The target is FrlR, a DNA-binding transcriptional regulator from Streptomyces: MSDDDSFEVLYEYVRIADLVAADIASGRLPLGARLPGEQELADLHGVSVSTSRRVRRELVRRGLVRALPAKGTFVIRTSPVDPGHDEAPPPSP

The starting binder is an antibody Fv: VH: EVQLVQSGAEVKKPGSSVKVSCKASGYSINLIVIHWVRQAPGQGLEWIGEILPVLDYAKYNQKFKDRATLTVDKSTSTAYMELSSLRSEDTAVYYCARIDVRSNSKAFDVWGQGTLVTVSS VL: DIQMTQSPSSVSASVGDRVTITCKASQSIGIALAWYQQKPGKSPKLLIYKASTLQSGVPSRFSDSGSGTDFTLTISSLQPEDFATYFCQQYYSDTPTFGGGTKVEIK

Predicted starting complex, target first:
Amino acid sequence: MSDDDSFEVLYEYVRIADLVAADIASGRLPLGARLPGEQELADLHGVSVSTSRRVRRELVRRGLVRALPAKGTFVIRTSPVDPGHDEAPPPSP
Amino acid sequence: EVQLVQSGAEVKKPGSSVKVSCKASGYSINLIVIHWVRQAPGQGLEWIGEILPVLDYAKYNQKFKDRATLTVDKSTSTAYMELSSLRSEDTAVYYCARIDVRSNSKAFDVWGQGTLVTVSS
Amino acid sequence: DIQMTQSPSSVSASVGDRVTITCKASQSIGIALAWYQQKPGKSPKLLIYKASTLQSGVPSRFSDSGSGTDFTLTISSLQPEDFATYFCQQYYSDTPTFGGGTKVEIK
Repeated sequence: MSDDDSFEVLYEYVRIADLVAADIASGRLPLGARLPGEQELADLHGVSVSTSRRVRRELVRRGLVRALPAKGTFVIRTSPVDPGHDEAPPPSP
Repeated sequence: EVQLVQSGAEVKKPGSSVKVSCKASGYSINLIVIHWVRQAPGQGLEWIGEILPVLDYAKYNQKFKDRATLTVDKSTSTAYMELSSLRSEDTAVYYCARIDVRSNSKAFDVWGQGTLVTVSS
Repeated sequence: DIQMTQSPSSVSASVGDRVTITCKASQSIGIALAWYQQKPGKSPKLLIYKASTLQSGVPSRFSDSGSGTDFTLTISSLQPEDFATYFCQQYYSDTPTFGGGTKVEIK
């Protein structure tokens, strides 16, 4: 398994996060809605559960969703918080 | 017109509790996040916590976690902040403020008029 | 928590003066900074968000420059109604924090 797998994982969660963010912005995934669970999200996008966890963390970082323990992850905003151009996605460590 | 209208001033004894209300009008309360901020006389601003009415979910400044309770009544579009075990240093003006969930910032664009809570023996 | 250090604590100035107020964050906050004006006995009023975006209805004499850790609020020509205390606030973290305030007194 090669650098291609590592590279794909690093960028794939951003792409999926962007797709979910677009669904939130359009109202396909409305305010207060529960996100699919980790396995369901992985199945929907053809990715690993590890990648789907990174997608969730990225959506949390953008301020679009909030994880509620034992209840799931929910849409709390319809537009991401703009942290500025110097902010990188948190793919590492 | 979007407004946050708060309950009136209160005088409390040490050890008691206060519950301040904040009524949202001109907007669906589900489209905002309500924050609570206080200001002691002659002092700066201190964040207490936030509540997301759409989820009825609150998050607190660690300093207040054991004493503050944030709630919302969606049927009356009213948020509440309750602070227990009051001390003289809790004397402050208490503000509610909002963030619009559709904006791209977390700045507070609308503030209530403030509620003076005085804690004295 | 992210510390917001605001200076000066007060300034006396004449109508027409240029007034600058600085705000320094203990870590980078990108552009997640707001400025508020508070007049005596009143609630704070949002002036600027996203570091440089002027809130609707705020006069153009108010501006901000900076990003990351160092921010400057400028009032280009002080007016009598600008007598107030000004606060910066970061909203980068989940725990918003405020600067200590700058009182602008008109001579």

Binder residues carry H: or L: for the heavy or light chain and are numbered sequentially along each chain; residues without a prefix are the target's. All structures here are computed, and each reported effect comes from a prediction of the interface, with nothing measured.

The site combines strands and loops. CDR-H2 covers strand residues R66, L68 and F74 and loop residues L31, G32 and I76, while CDR-H3 and the light chain follow the loop from R77 to G84. Each variant is compared with its parent, the best design so far.

Problem: Classify the H:N104→L variant as affinity-enhancing, affinity-reducing or neutral toward FrlR.

Solution: Affinity-reducing, by prediction. Both residues make the same main-chain hydrogen bond with D82, so the contacts do not explain the loss. A hydrophobic side chain may be poorly suited to this polar spot.

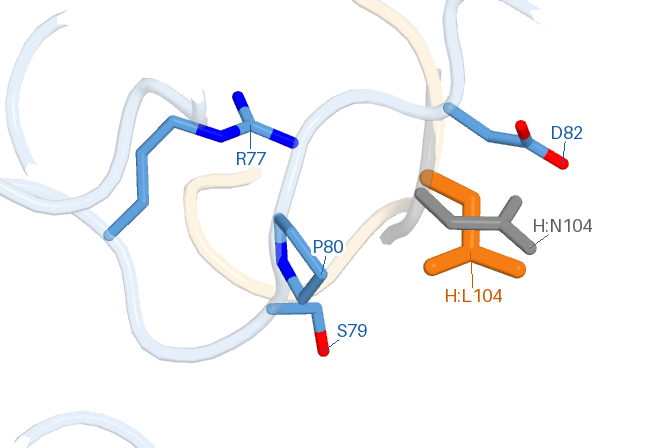
H:N104→L near R77, S79, P80 and D82, with the old side chain gray, the new one orange and target residues blue. Only one of the repeated predictions is pictured each time, with dashes for its possible hydrogen bonds; the text goes by what most predictions agree on, which may be fewer bonds.

Problem: Does H:V101→N undermine what the parent already does well?

Solution: Yes, it is predicted to undermine it severely. Valine rests against L31 while its backbone hydrogen-bonds to that of T78. With asparagine, the binder cannot be placed reliably, plausibly because a polar amide is a poor partner for leucine.

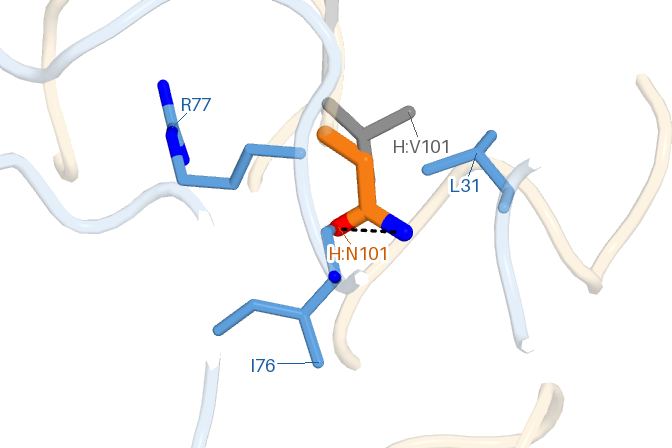
H:V101→N beside L31, I76 and R77.

Problem: State how H:E50→W together with H:V54→Q alters the interaction with the target.

Solution: The modelled interaction is greatly diminished. In the parent, H:E50 forms a salt bridge with R66 and H:V54 touches L31; the variant has no dependable binding geometry. Losing the charge pair or making a nonpolar contact polar could each hurt, and their effects cannot be separated.

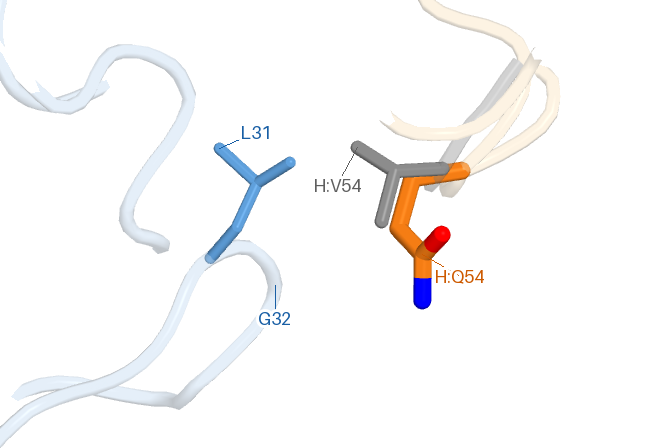
H:V54→Q near L31 and G32, with the variant laid onto the parent's pose.

Problem: In deciding what to keep, should we expect H:L55→R to bind worse than the parent?

Solution: Yes, it is expected to bind far worse. Leucine lies against G32 and F74, whereas the arginine variant's placement is uncertain. This largely nonpolar patch probably accommodates a long, charged side chain badly.

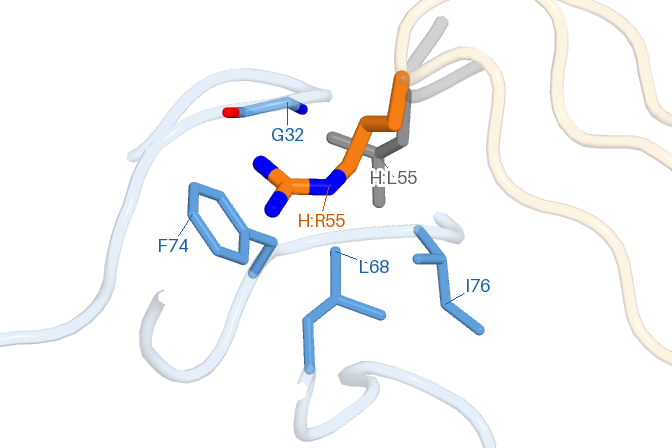
H:L55→R, overlaid on the parent's pose, near G32, L68, F74 and I76.

Problem: Classify the variant combining H:V101→I and H:N104→I as affinity-enhancing, affinity-reducing or neutral.

Solution: Strongly affinity-reducing, as computed. The parent's residues contact L31 and pair with the backbone at T78 and D82, but the variant yields no trustworthy arrangement to compare. Extra bulk at H:101 or lost polarity at H:104 may disturb CDR-H3; neither can be blamed alone.

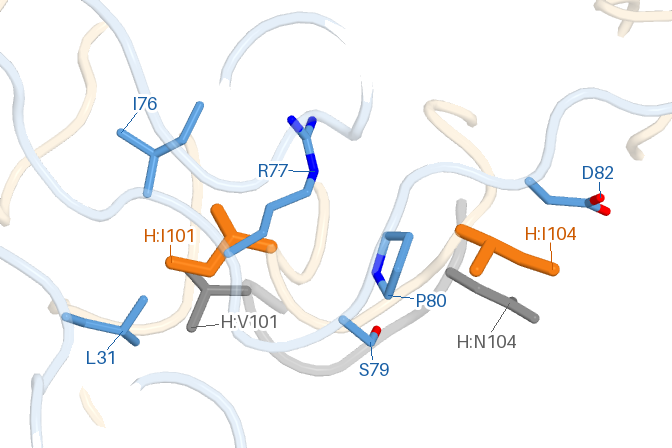
H:V101→I and H:N104→I with L31, I76, R77, S79, P80 and D82.

Problem: Does H:N104→D undermine the parent's hold on the target?

Solution: No, it is predicted to build on it, and this variant becomes the parent. Aspartate keeps the main-chain hydrogen bond to D82 and now nestles against that residue, bringing two negative charges close. Meanwhile L:K50 gains a salt bridge with D82, and its positive charge may offset the repulsion.

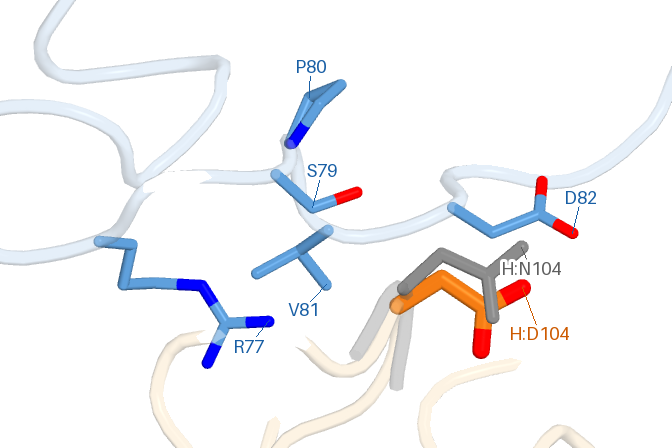
H:N104→D alongside R77 and the stretch from S79 to D82.

Problem: State how the H:L55→I replacement alters the interaction.

Solution: The predicted interaction is enhanced, and the replacement is carried forward. Isoleucine retains leucine's contacts with G32 and F74 and also reaches I76. Branching closer to the backbone seems to fit this patch better while keeping its hydrophobic character.

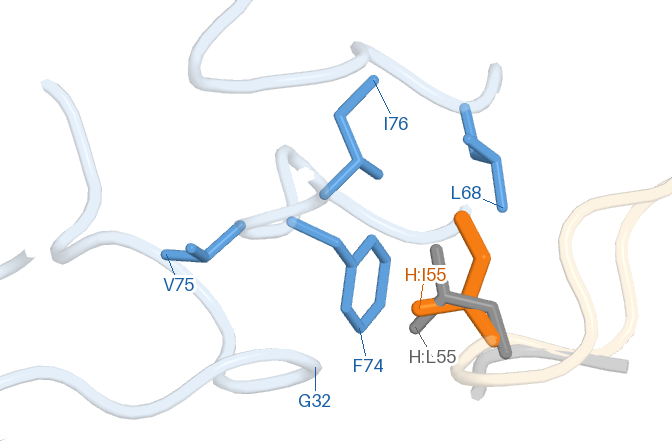
H:L55→I among G32, L68, F74, V75 and I76.

Problem: Should the variant with H:Y57→D and H:S103→G bind worse than the parent?

Solution: No, it is expected to bind about the same, and the parent stays. Aspartate keeps tyrosine's contact with L68 and adds a salt bridge to R66. Glycine preserves the backbone hydrogen bond to R77 and adds another to S79. H:L52 and H:I55 also reach R66, but H:I55 leaves G32, and positive H:K59 approaches positive R66. Gains and costs may cancel.

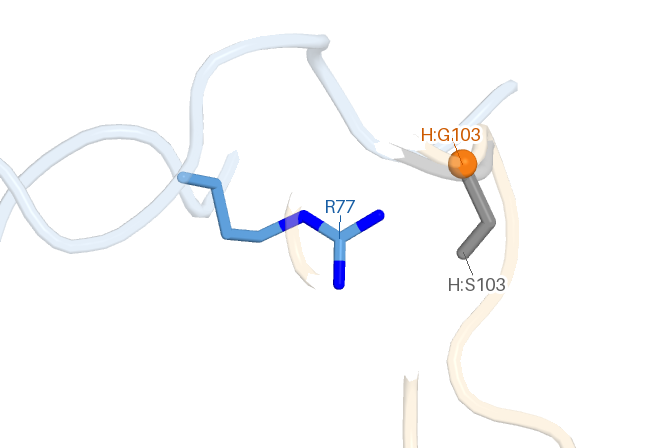
H:S103→G next to R77.

Problem: Is the H:L52→V variant affinity-enhancing, affinity-reducing or neutral?

Solution: Neutral in the prediction, so the parent is unchanged. The shorter valine still meets I76, while H:V54 gains contact with G32 and H:V101 with I76. Either aliphatic side chain appears sufficient here.

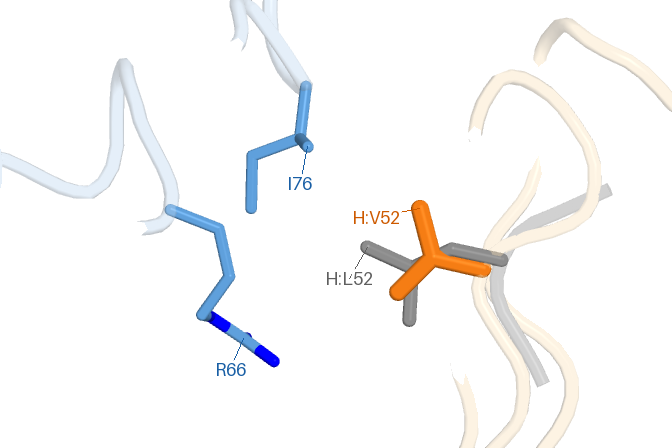
H:L52→V near R66 and I76.

Problem: Does H:R102→M undermine what the parent does well?

Solution: Yes, and the computed loss is large. Arginine only grazes T78 and S79, and methionine makes a backbone hydrogen bond to S79, so little seems amiss locally. Elsewhere, however, the salt bridge between L:K50 and D82 disappears, suggesting that arginine supports the interface indirectly.

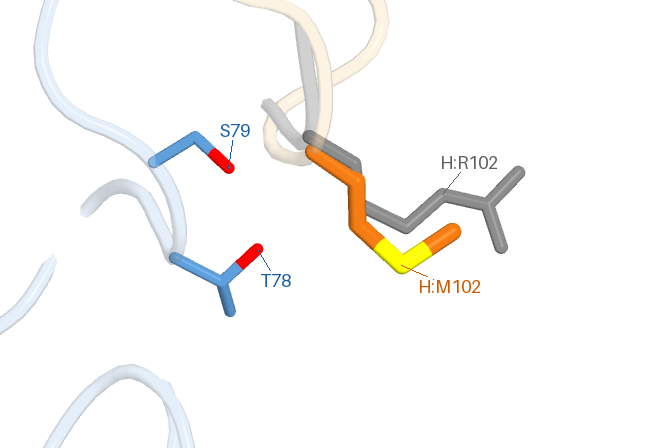
H:R102→M beside T78 and S79.

Problem: State how H:D104→Y alters the interaction between binder and target.

Solution: The modelled interaction is sharply diminished. Tyrosine keeps the backbone bond to D82 and removes the like-charge pairing, but leans on S79 and P80 instead. The L:K50 salt bridge to D82 is lost, as are the contacts of H:I55 with G32 and L:I31 with P83. New contacts of H:Y57 with R66 and L:Y91 with V81 apparently cannot compensate.

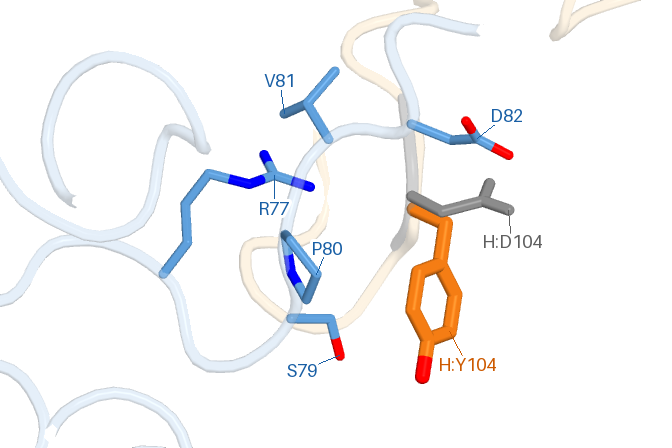
H:D104→Y with R77, S79, P80, V81 and D82.

Problem: Would you expect H:Y57→Q combined with H:S105→R to bind worse than the parent?

Solution: Yes, predicted binding is far worse. Glutamine still touches L68 and adds a hydrogen bond to R66, but arginine merely brushes R77, where serine makes a backbone hydrogen bond. H:D104 also loses its backbone bond to D82, H:I55 leaves G32, and H:K59 nears the like-charged R66. A displaced CDR-H3 is a plausible cause, though neither replacement is tested alone.

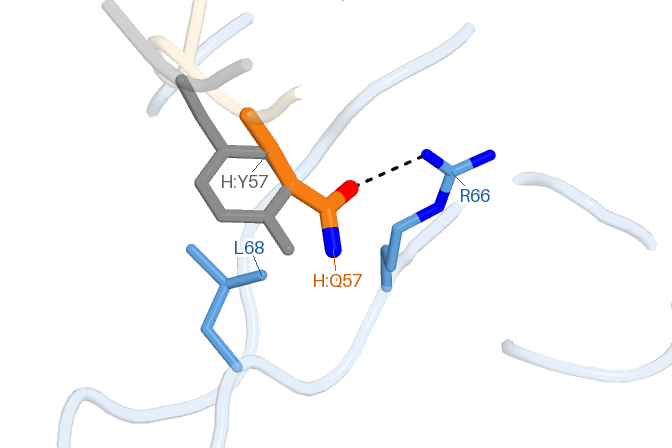
H:Y57→Q near R66 and L68.

Problem: Classify H:V101→L as affinity-enhancing, affinity-reducing or neutral.

Solution: It is computed to be affinity-reducing. Leucine keeps valine's contacts with L31, R77 and the T78 backbone and adds I76, while H:Y57 reaches R66. Farther along, H:D104 sits less closely against D82 and L:I31 no longer presses on P83. The larger side chain may gain local contact at the expense of the fit along the loop.

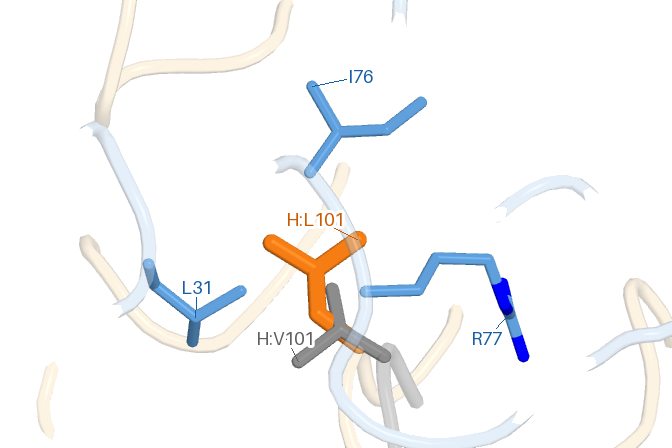
H:V101→L among L31, I76 and R77.

Problem: Does H:R102→A undermine the parent's fit to FrlR?

Solution: Yes, the prediction is that it does. Alanine makes a backbone hydrogen bond to S79 in place of arginine's glancing contacts, but H:V101 loses touch with R77. Since methionine also fares worse, arginine may help shape CDR-H3, although its direct contacts do not explain the preference.

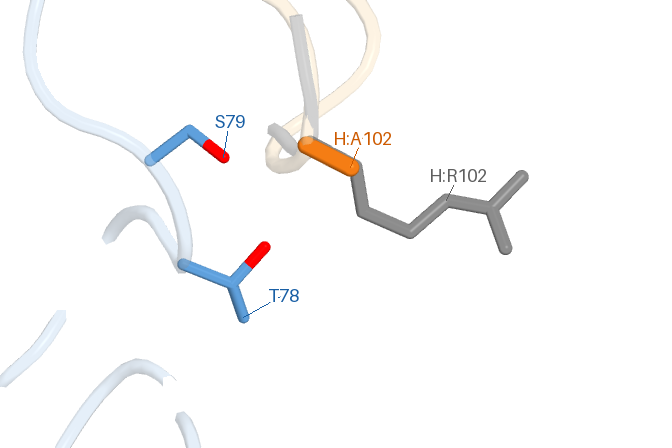
H:R102→A next to T78 and S79.

Problem: State how the H:S105→T replacement alters the interaction.

Solution: It leaves the predicted interaction essentially unaltered, and serine stays. Both residues make a backbone hydrogen bond to R77, and there seems to be room for threonine's extra methyl group without any benefit from it.

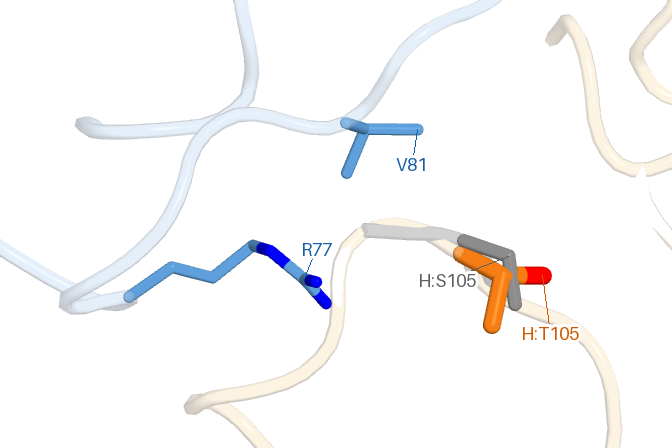
H:S105→T near R77 and V81.

Problem: In choosing what to keep, should we expect H:V33→I with H:L52→V to bind worse than the parent?

Solution: No, it is expected to bind better, and both replacements are kept. In CDR-H1, H:V33 has no consistent target contact, whereas isoleucine just reaches I76 and R77. H:V52 maintains the contact with I76. H:V54 takes over G32 from H:I55, which now meets R66, and H:K59 also draws near that arginine. Because H:L52→V alone is neutral on this parent, H:V33→I appears to make the difference, by itself or with the smaller H:V52. Its faint contacts suggest a subtle repacking.

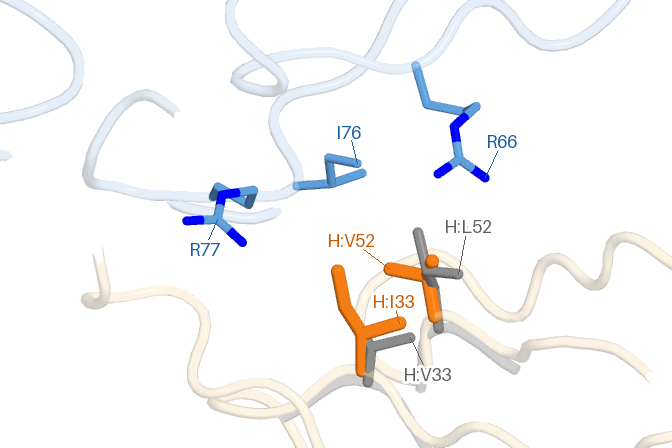
H:L52→V and H:V33→I with R66, I76 and R77.

The best design overall carries H:V33→I, H:L52→V, H:L55→I and H:N104→D. Its interface is modelled with confidence, and it is predicted to bind far better than the start.

Its sequence is: VH: EVQLVQSGAEVKKPGSSVKVSCKASGYSINLIIIHWVRQAPGQGLEWIGEIVPVIDYAKYNQKFKDRATLTVDKSTSTAYMELSSLRSEDTAVYYCARIDVRSDSKAFDVWGQGTLVTVSS VL: DIQMTQSPSSVSASVGDRVTITCKASQSIGIALAWYQQKPGKSPKLLIYKASTLQSGVPSRFSDSGSGTDFTLTISSLQPEDFATYFCQQYYSDTPTFGGGTKVEIK

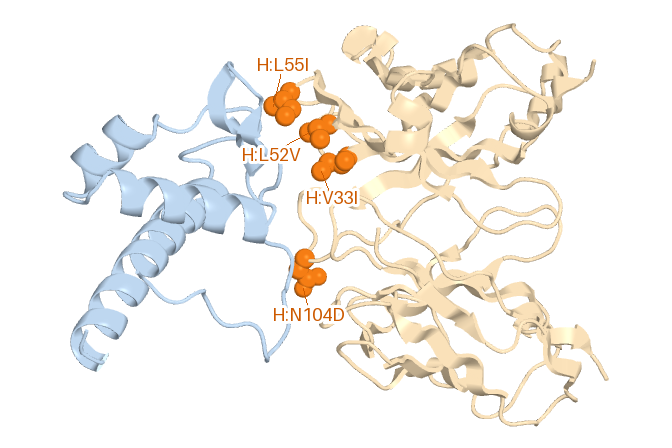
The whole final complex, with the target pale blue, the binder pale orange and side chains that differ from the start as orange spheres.

Against the patch formed by L31, G32, L68, F74 and I76, the predictions favor compact hydrophobic side chains: isoleucine at H:55, valine at H:101, and valine at H:52 paired with isoleucine at H:33. H:V54 and H:Y57 cover the same surface, and H:E50 pairs with R66, though none of these three is varied alone.

Along the loop from R77 to G84, they favor a CDR-H3 that keeps its backbone hydrogen bonds, with arginine at H:102, aspartate at H:104 and a small residue such as serine or threonine at H:105. H:K106 lies against V81, L:I31 against P83 and G84, and L:K50 forms the salt bridge to D82.

The predictions argue against arginine at H:55, a polar or larger residue at H:101, hydrophobic or aromatic bulk at H:104, and giving up H:R102 merely because it makes so little direct contact.